# Recognition of a DUF4440 protein by a minibinder

The surface covered by this binder is made largely of two loops, one rich in glycine and phenylalanine, the other presenting a phenylalanine beside a methionine. It belongs to a DUF4440 domain-containing protein from Bacteroidota. All structures and outcomes here come from computation, not from measurement.

Target sequence: MTISEKIEQAITNFVKGGDNSDSVMLDNVLHKDFRVTNNGFMGTSGVTIIDKQKYLSNIKAGFFGGLPRIMKIESIDYIGNIAMVRLRLESSENYFVSYNSLVLDADNEWRIINNLAVVDTKK

Starting binder, 65 residues: LSEEEKRELLRELLRLRAEAIEAYERGEFDAKAQHPDATPSQVPMVYAMYLNKIRNIARKAGIKL

Computed backbone of the complex, before any changes:
């Protein structure tokens, strides 16, 4: 697989992991220091930041994920061992726009380290 | 789950969802019941998370809300 294809696979696993509430798949694709950063998350004001353990806990509890999304990767940009992906997702209930940053981890796997996102509710 | 069990679960999930919606619209949604550390500015987020949990329970049971 090319570098770009490996990065796309990591993004696909992150999206599918969320859509399927698959905390094991998510744990494998997320860097140990992963953060979700939202500005205006689901109608809130301001910035919220959730670490990896909280994100996975919310997936397991059913607070996050479980709603299938159509994925569009708008760009993949990488230099050396870092990458940035611009992503649009659409579920039956939400539009998502995000920048996902990735790092090449010590075991030579691309892992998502940040999801900087806006989530807008339809209707 | 049997069809009867699915119907009873659907009724309960619809009740919980309606209750949460009504409470949220009145400014009375108890976000701290789900997340004890919730601040007032986090109420919309906790509400959305709670509604998503209801939907996920339905989905795992093969029920359409």
């Amino acid at each position: 697989m090319t570098i770009s294809e490996k990065i796309e696979q990591a993004i696909t696993n992150f999206v599918k992991g969320g859509d399927n509430s698959d905390s094991v798949m998510l744990d494998n694709v997320l860097h140990k220091d992963f953060r979700v950063t939202n500005n205006g998350f689901m109608g809130t004001s301001g910035v919220t930041i959730i670490d990896k353990q909280k994100y996975l806990s919310n997936i397991k509890a059913g607070f996050f994920g479980g709603l299938p999304r159509i994925m569009k990767i708008e760009s993949i940009d990488y230099i050396g061992n870092i990458a940035m992906v611009r992503l649009r997702l659409e579920s039956s209930e939400n539009y998502f726009v995000s920048y996902n940053s990735l790092v090449l981890d010590a075991d030579n796997e691309w892992r998502i380290i940040n999801n900087l996102a806006v989530v807008d509710t339809k209707k | 789950l049997s069809e009867e069990e699915k119907r009873e679960l659907l009724r309960e999930l619809l009740r919980l969802r309606a209750e949460a919606i009504e409470a949220y619209e009145r400014g009375e949604f108890d976000a701290k019941a789900q997340h004890p550390d919730a601040t007032p500015s986090q109420v919309p987020m906790v509400y959305a998370m709670y509604l998503n949990k209801i939907r996920n329970i339905a989905r795992k049971a093969g029920i359409k809300l």

The binder approaches mainly through its second helix, with one loop residue also in contact. Each mutant is made from, and compared with, the best design so far, called the current lead.

## R55E and N56S

Incorporating R55E and N56S is predicted to reduce affinity sharply. In the binder's second helix, R55 rests against target L67, and N56 hydrogen-bonds to the backbone of target G62 and G65. The mutant cannot be placed reliably. Serine may be too short to bridge the glycines, and glutamate reverses a charge, but the two effects cannot be separated.

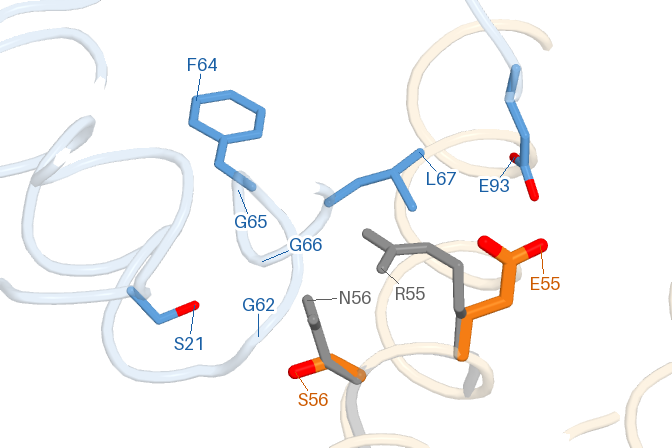
R55E and N56S overlaid on the earlier pose near target G62, G65 and L67, with old side chains gray, new ones orange and target residues blue. Throughout, dashed lines are the polar contacts of just the one model drawn; the text goes by what most predictions agree on, which may be fewer bonds.

## K53D

Grafting K53D onto the current lead greatly loosens its modelled grip. K53, in the second helix, lies against target G62 and F63 and shares a backbone-to-backbone hydrogen bond with G62. No dependable complex emerges with aspartate, which has the same backbone groups but probably cannot replace the packing of lysine's long chain.

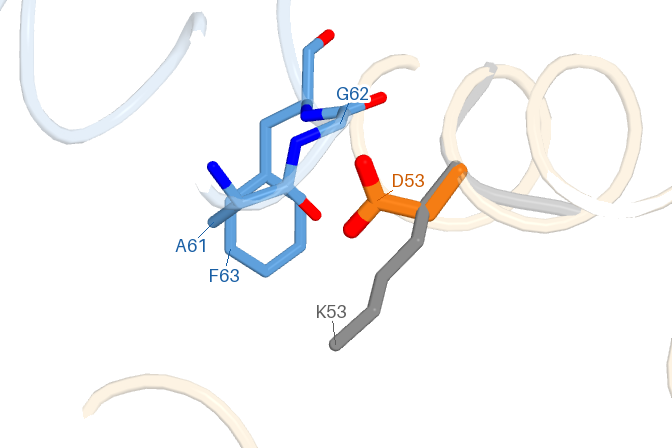
K53D overlaid on the earlier pose beside target A61, G62 and F63.

## A48L and M49G

Compared with the current lead, A48L with M49G produces far looser predicted binding. These second-helix residues cover nonpolar surface, A48 meeting target M42 and M49 meeting target F63 and F64. The mutant's position is uncertain. Glycine removes a hydrophobic side chain and tends to destabilize helices, though leucine may share responsibility.

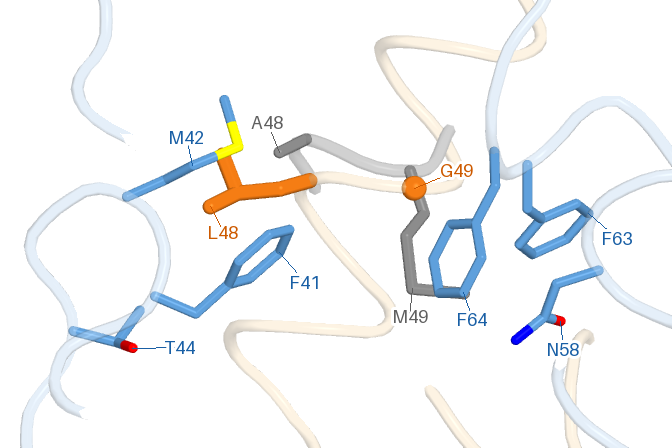
A48L and M49G near target M42, F63 and F64.

## H35F

H35F improves predicted binding. This binder loop position leans on target F63 both before and after the mutation. The partner is unchanged, so the gain plausibly comes from a larger, less polar ring that better matches the target's phenyl group. H35F is carried forward.

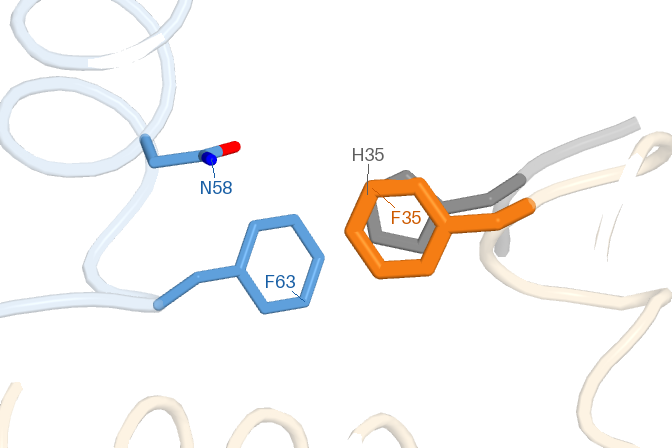
H35F beside target N58 and F63.

## R55Y

Introducing R55Y is expected to lower affinity greatly. Arginine lies along target L67, whereas tyrosine finds no lasting partner. Binder N52 picks up packing against target F63, and binder R59 against target L67, without making up the loss. A rigid ring seems a poor substitute for the flexible, charged chain.

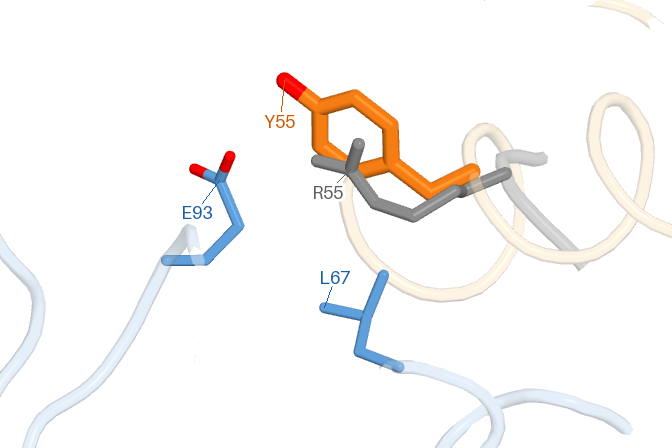
R55Y near target L67 and E93.

## K53N

Placing K53N in the current lead loosens its computed hold severely. Lysine's contacts with target G62 and F63 give way to an ill-defined complex. Since neutral asparagine fares as badly as aspartate, added negative charge is unlikely to be the whole explanation. Both lack lysine's length, positive charge and preference for helices.

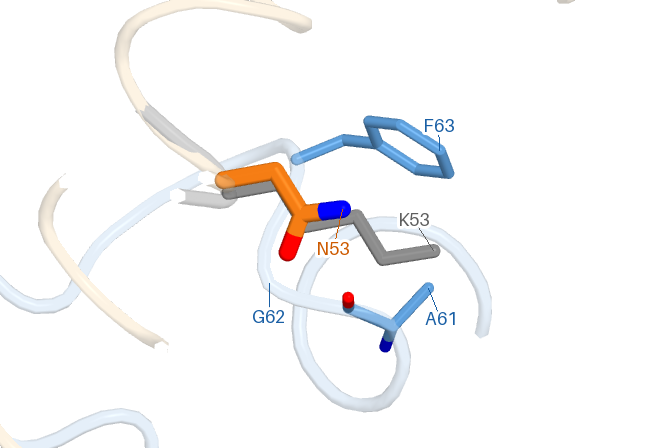
K53N beside target A61, G62 and F63.

## S41H and N52I

Relative to the current lead, S41H with N52I gives much weaker modelled binding. Within the second helix, S41 only grazes target T44, while N52 hydrogen-bonds to the backbone of target F63 and G65. The mutant has no trustworthy placement. Isoleucine's side chain cannot form those bonds, making it the likelier cause, although neither mutation is tested alone.

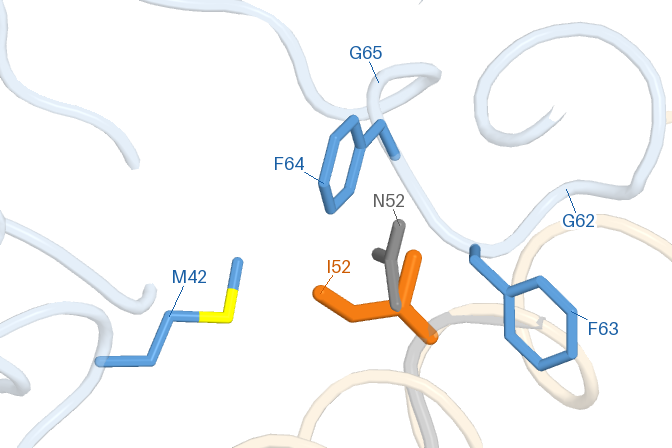
N52I overlaid on the earlier pose near target G62, F63 and G65.

## Y50F

Y50F has essentially no effect on predicted binding. Either ring at this second-helix position merely brushes target F63, suggesting that the hydroxyl contributes little. The current lead keeps Y50.

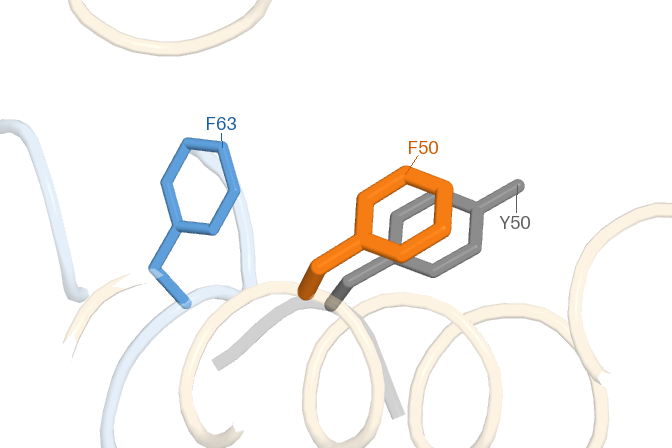
Y50F beside target F63.

## M49N and R59H

Incorporating M49N and R59H is predicted to cut affinity steeply. Binder M49 covers target F63 and F64, while R59, farther along the helix, hydrogen-bonds to target S21 and the backbone of target G66. No clear binding geometry remains. A polar amide facing two phenyl rings is a plausible cost, but histidine's shorter reach may also matter.

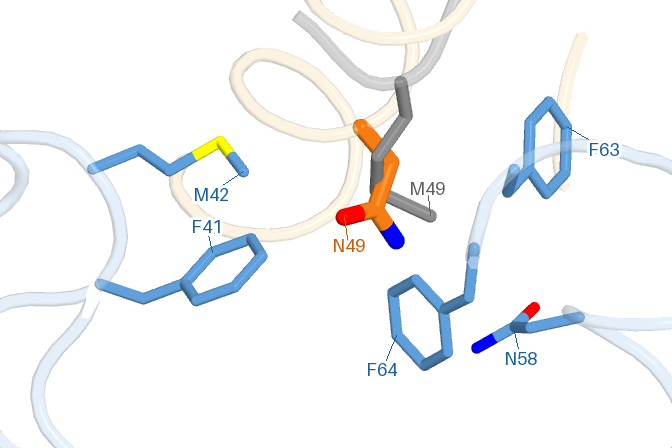
M49N near target N58, F63 and F64.

## M49D

Adding M49D to the current lead greatly weakens its predicted grip. Methionine's packing against target F63 and F64 is replaced by no reliable arrangement. This single mutation shows that position 49 matters in itself, presumably because a short carboxylate covers aromatic surface poorly and is costly to remove from water.

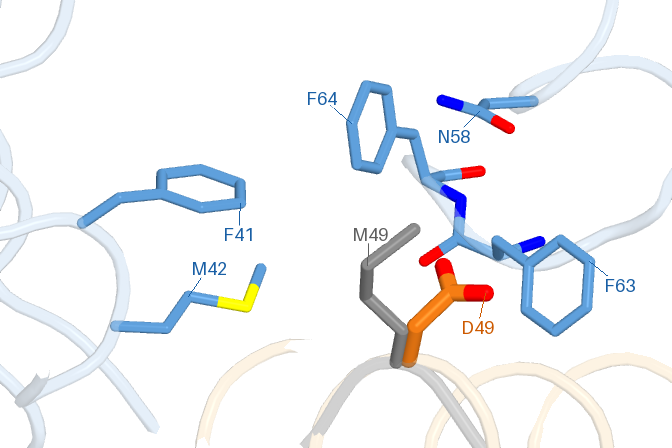
M49D overlaid on the earlier pose near target F63 and F64.

## M49V

Against the current lead, M49V produces far looser computed binding. Valine is nonpolar, yet the binder no longer settles convincingly against target F63 and F64. Hydrophobicity alone therefore appears insufficient. Every replacement tried here is shorter than methionine, which points to a need for its reach and flexibility.

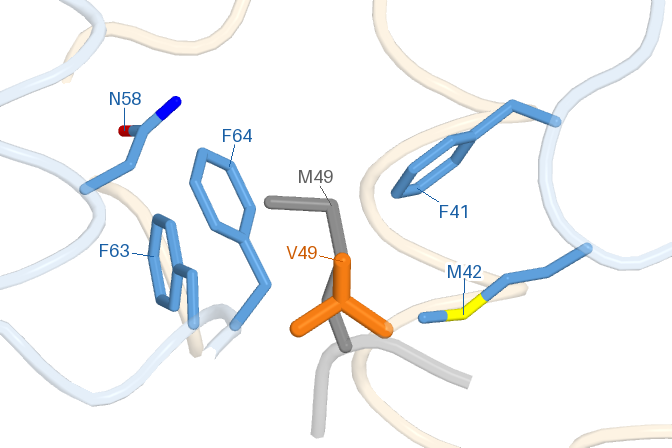
M49V near target F41, F63 and F64.

## F35V

F35V weakens predicted binding. Phenylalanine in the binder loop sits against target F63, but valine maintains no contact with the target. Together with H35F, this suggests that the position benefits from a side chain that is both nonpolar and large enough to span the gap.

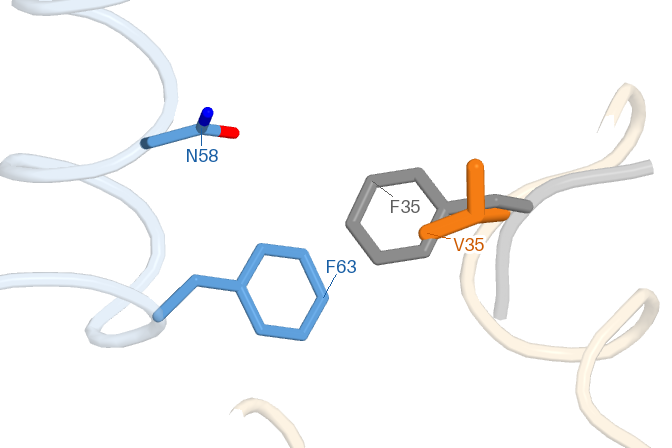
F35V beside target N58 and F63.

## A48Y and R59D

Incorporating A48Y and R59D is predicted to boost affinity. In the current lead, A48 only skims target M42, whereas tyrosine reaches target F41 and the strand residue V119. Binder position 59 gives up its hydrogen bonds to target S21 and G66, keeping just a faint touch on G66. Elsewhere, binder M45 gains packing against target T48 and I50, and binder M49 against target N58.

Broader hydrophobic coverage may outweigh the lost bonds, but neither mutation can be credited separately. Both are carried forward.

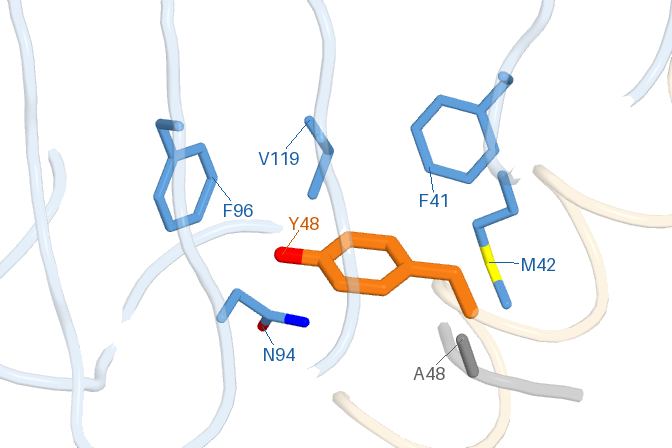
A48Y near target F41, M42 and V119.

## R55Y alongside Y48 and D59

Grafting R55Y onto this updated lead drastically loosens its modelled grip. Binder R55 now forms a salt bridge with target E93 as well as resting on target L67. Tyrosine cannot supply that charge pair, and the mutant's orientation is unresolved. Similar losses in two backgrounds suggest a persistent preference for arginine over the ring.

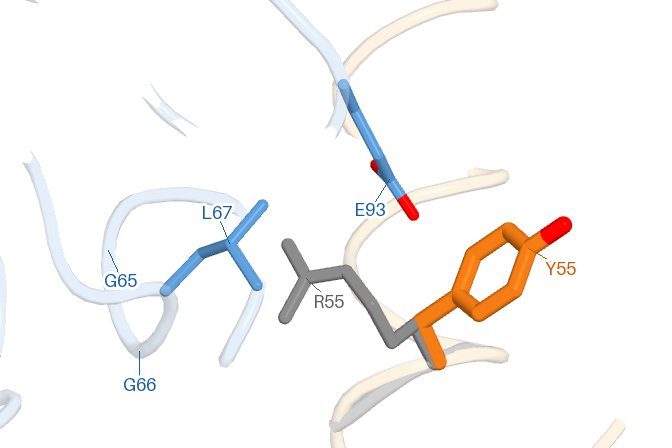
R55Y overlaid on the earlier pose near target L67 and E93.

## P44E and K53A

Compared with the current lead, P44E with K53A yields much looser predicted binding. P44, early in the second helix, nestles against target F41 and T44. Binder K53 contacts target G62 and F63 and now also hydrogen-bonds to the backbone of target A61. The mutant finds no convincing fit. Shortening lysine may hurt as before, and placing a charge beside a phenyl ring may add to the cost.

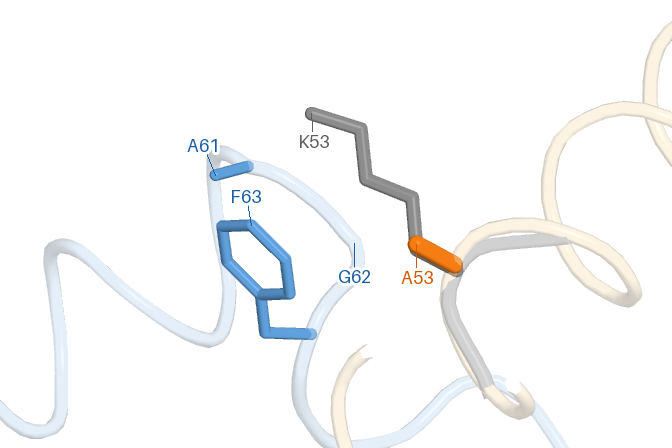
K53A overlaid on the earlier pose beside target A61, G62 and F63.

## Y48M and N52L

Y48M with N52L greatly weakens computed binding. Binder Y48 lies against target F41 and V119, while N52 rests on target F63 and hydrogen-bonds to the backbone of target G62, F63 and G65. The altered complex is too uncertain to assign contacts. Leucine approximates asparagine's shape without its polar groups, a likely cost that cannot be disentangled from losing the tyrosine ring.

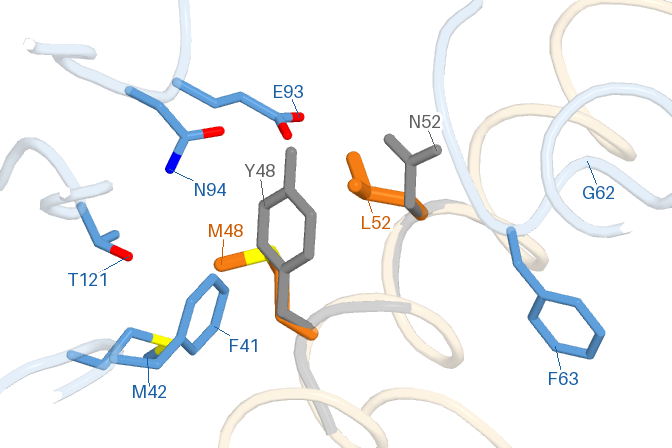
Y48M and N52L near target F41, M42, G62 and F63.

## N52Y

Introducing N52Y is expected to reduce affinity severely. Asparagine's bonds to the backbone of target G62, F63 and G65 give way to a poorly determined complex. Changed alone, position 52 proves sensitive in its own right. A compact amide can donate and accept hydrogen bonds in a geometry that tyrosine probably cannot copy.

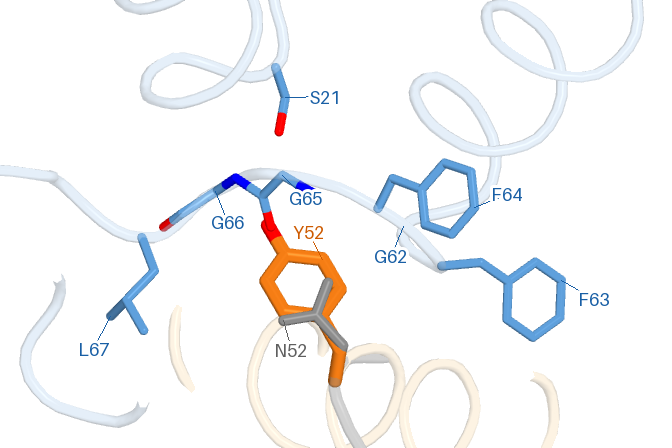
N52Y overlaid on the earlier pose near target G62, F63 and G65.

## Y24F

Grafting Y24F onto the current lead improves its predicted grip. Tyrosine at this position in the binder's first helix has no consistent target contact, while phenylalanine settles against target M42. Removing the hydroxyl may let the ring approach the nonpolar methionine without burying a polar group. The same substitution changes little at position 50, so its value appears to depend on the surroundings. Y24F is retained.

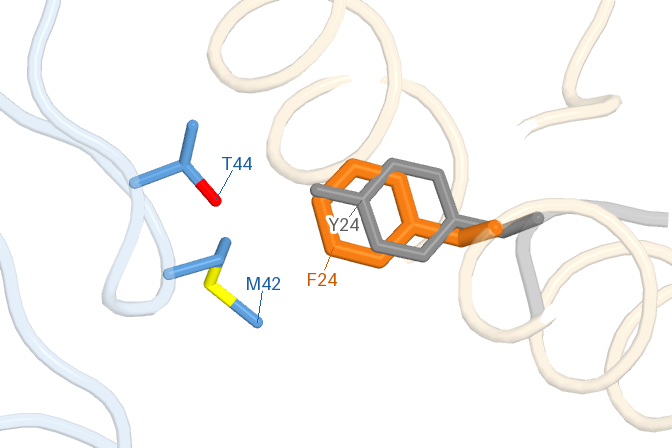
Y24F beside target M42 and T44.

## The design with Y24F, H35F, A48Y and R59D

The best design overall carries these four mutations. Its interface is modelled with confidence, and its predicted binding is far better than that of the starting binder.

Final sequence: LSEEEKRELLRELLRLRAEAIEAFERGEFDAKAQFPDATPSQVPMVYYMYLNKIRNIADKAGIKL

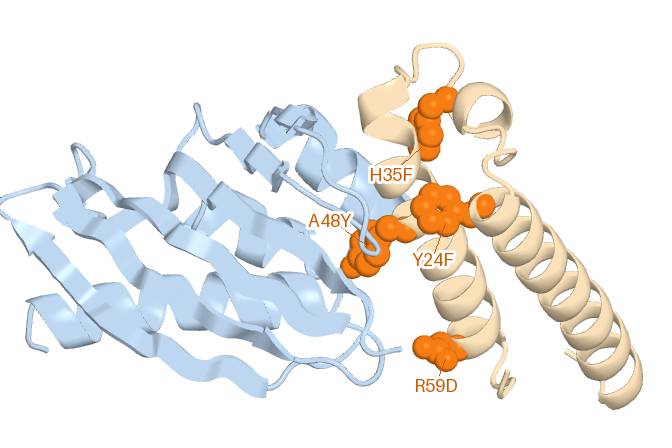
The final complex, with the target pale blue, the binder pale orange and the side chains changed by Y24F, H35F, A48Y and R59D as orange spheres.

## What the target wants from a binder

Along the target's glycine-rich loop, the predictions favor polar side chains that engage the backbone. Binder N52 supplies a compact amide, as does N56, although the latter is changed only in a pair. Long, positively charged residues suit binder positions 53 and 55. K53 reaches target A61, G62 and F63, while R55 bonds to the backbone of target G65, rests on L67 and pairs with E93.

Around this polar center, the predictions favor nonpolar side chains with enough reach. Binder M49 covers target N58, F63 and F64, and binder F35 also meets F63. Binder F24 and Y47 lie against target M42, and binder Q42, P44 and M45 together cover target F41, T44 and T48. Binder Y48, introduced together with D59, spans target F41, M42, F64 and V119. In that combination the hydrogen bonds of binder R59 are dispensable.

In the binder, the predictions argue against shortening M49 or K53, replacing N52 with a hydrophobic or bulky residue, exchanging R55 for tyrosine, or shrinking F35 to valine. They favor preserving those central contacts while extending aromatic packing around them.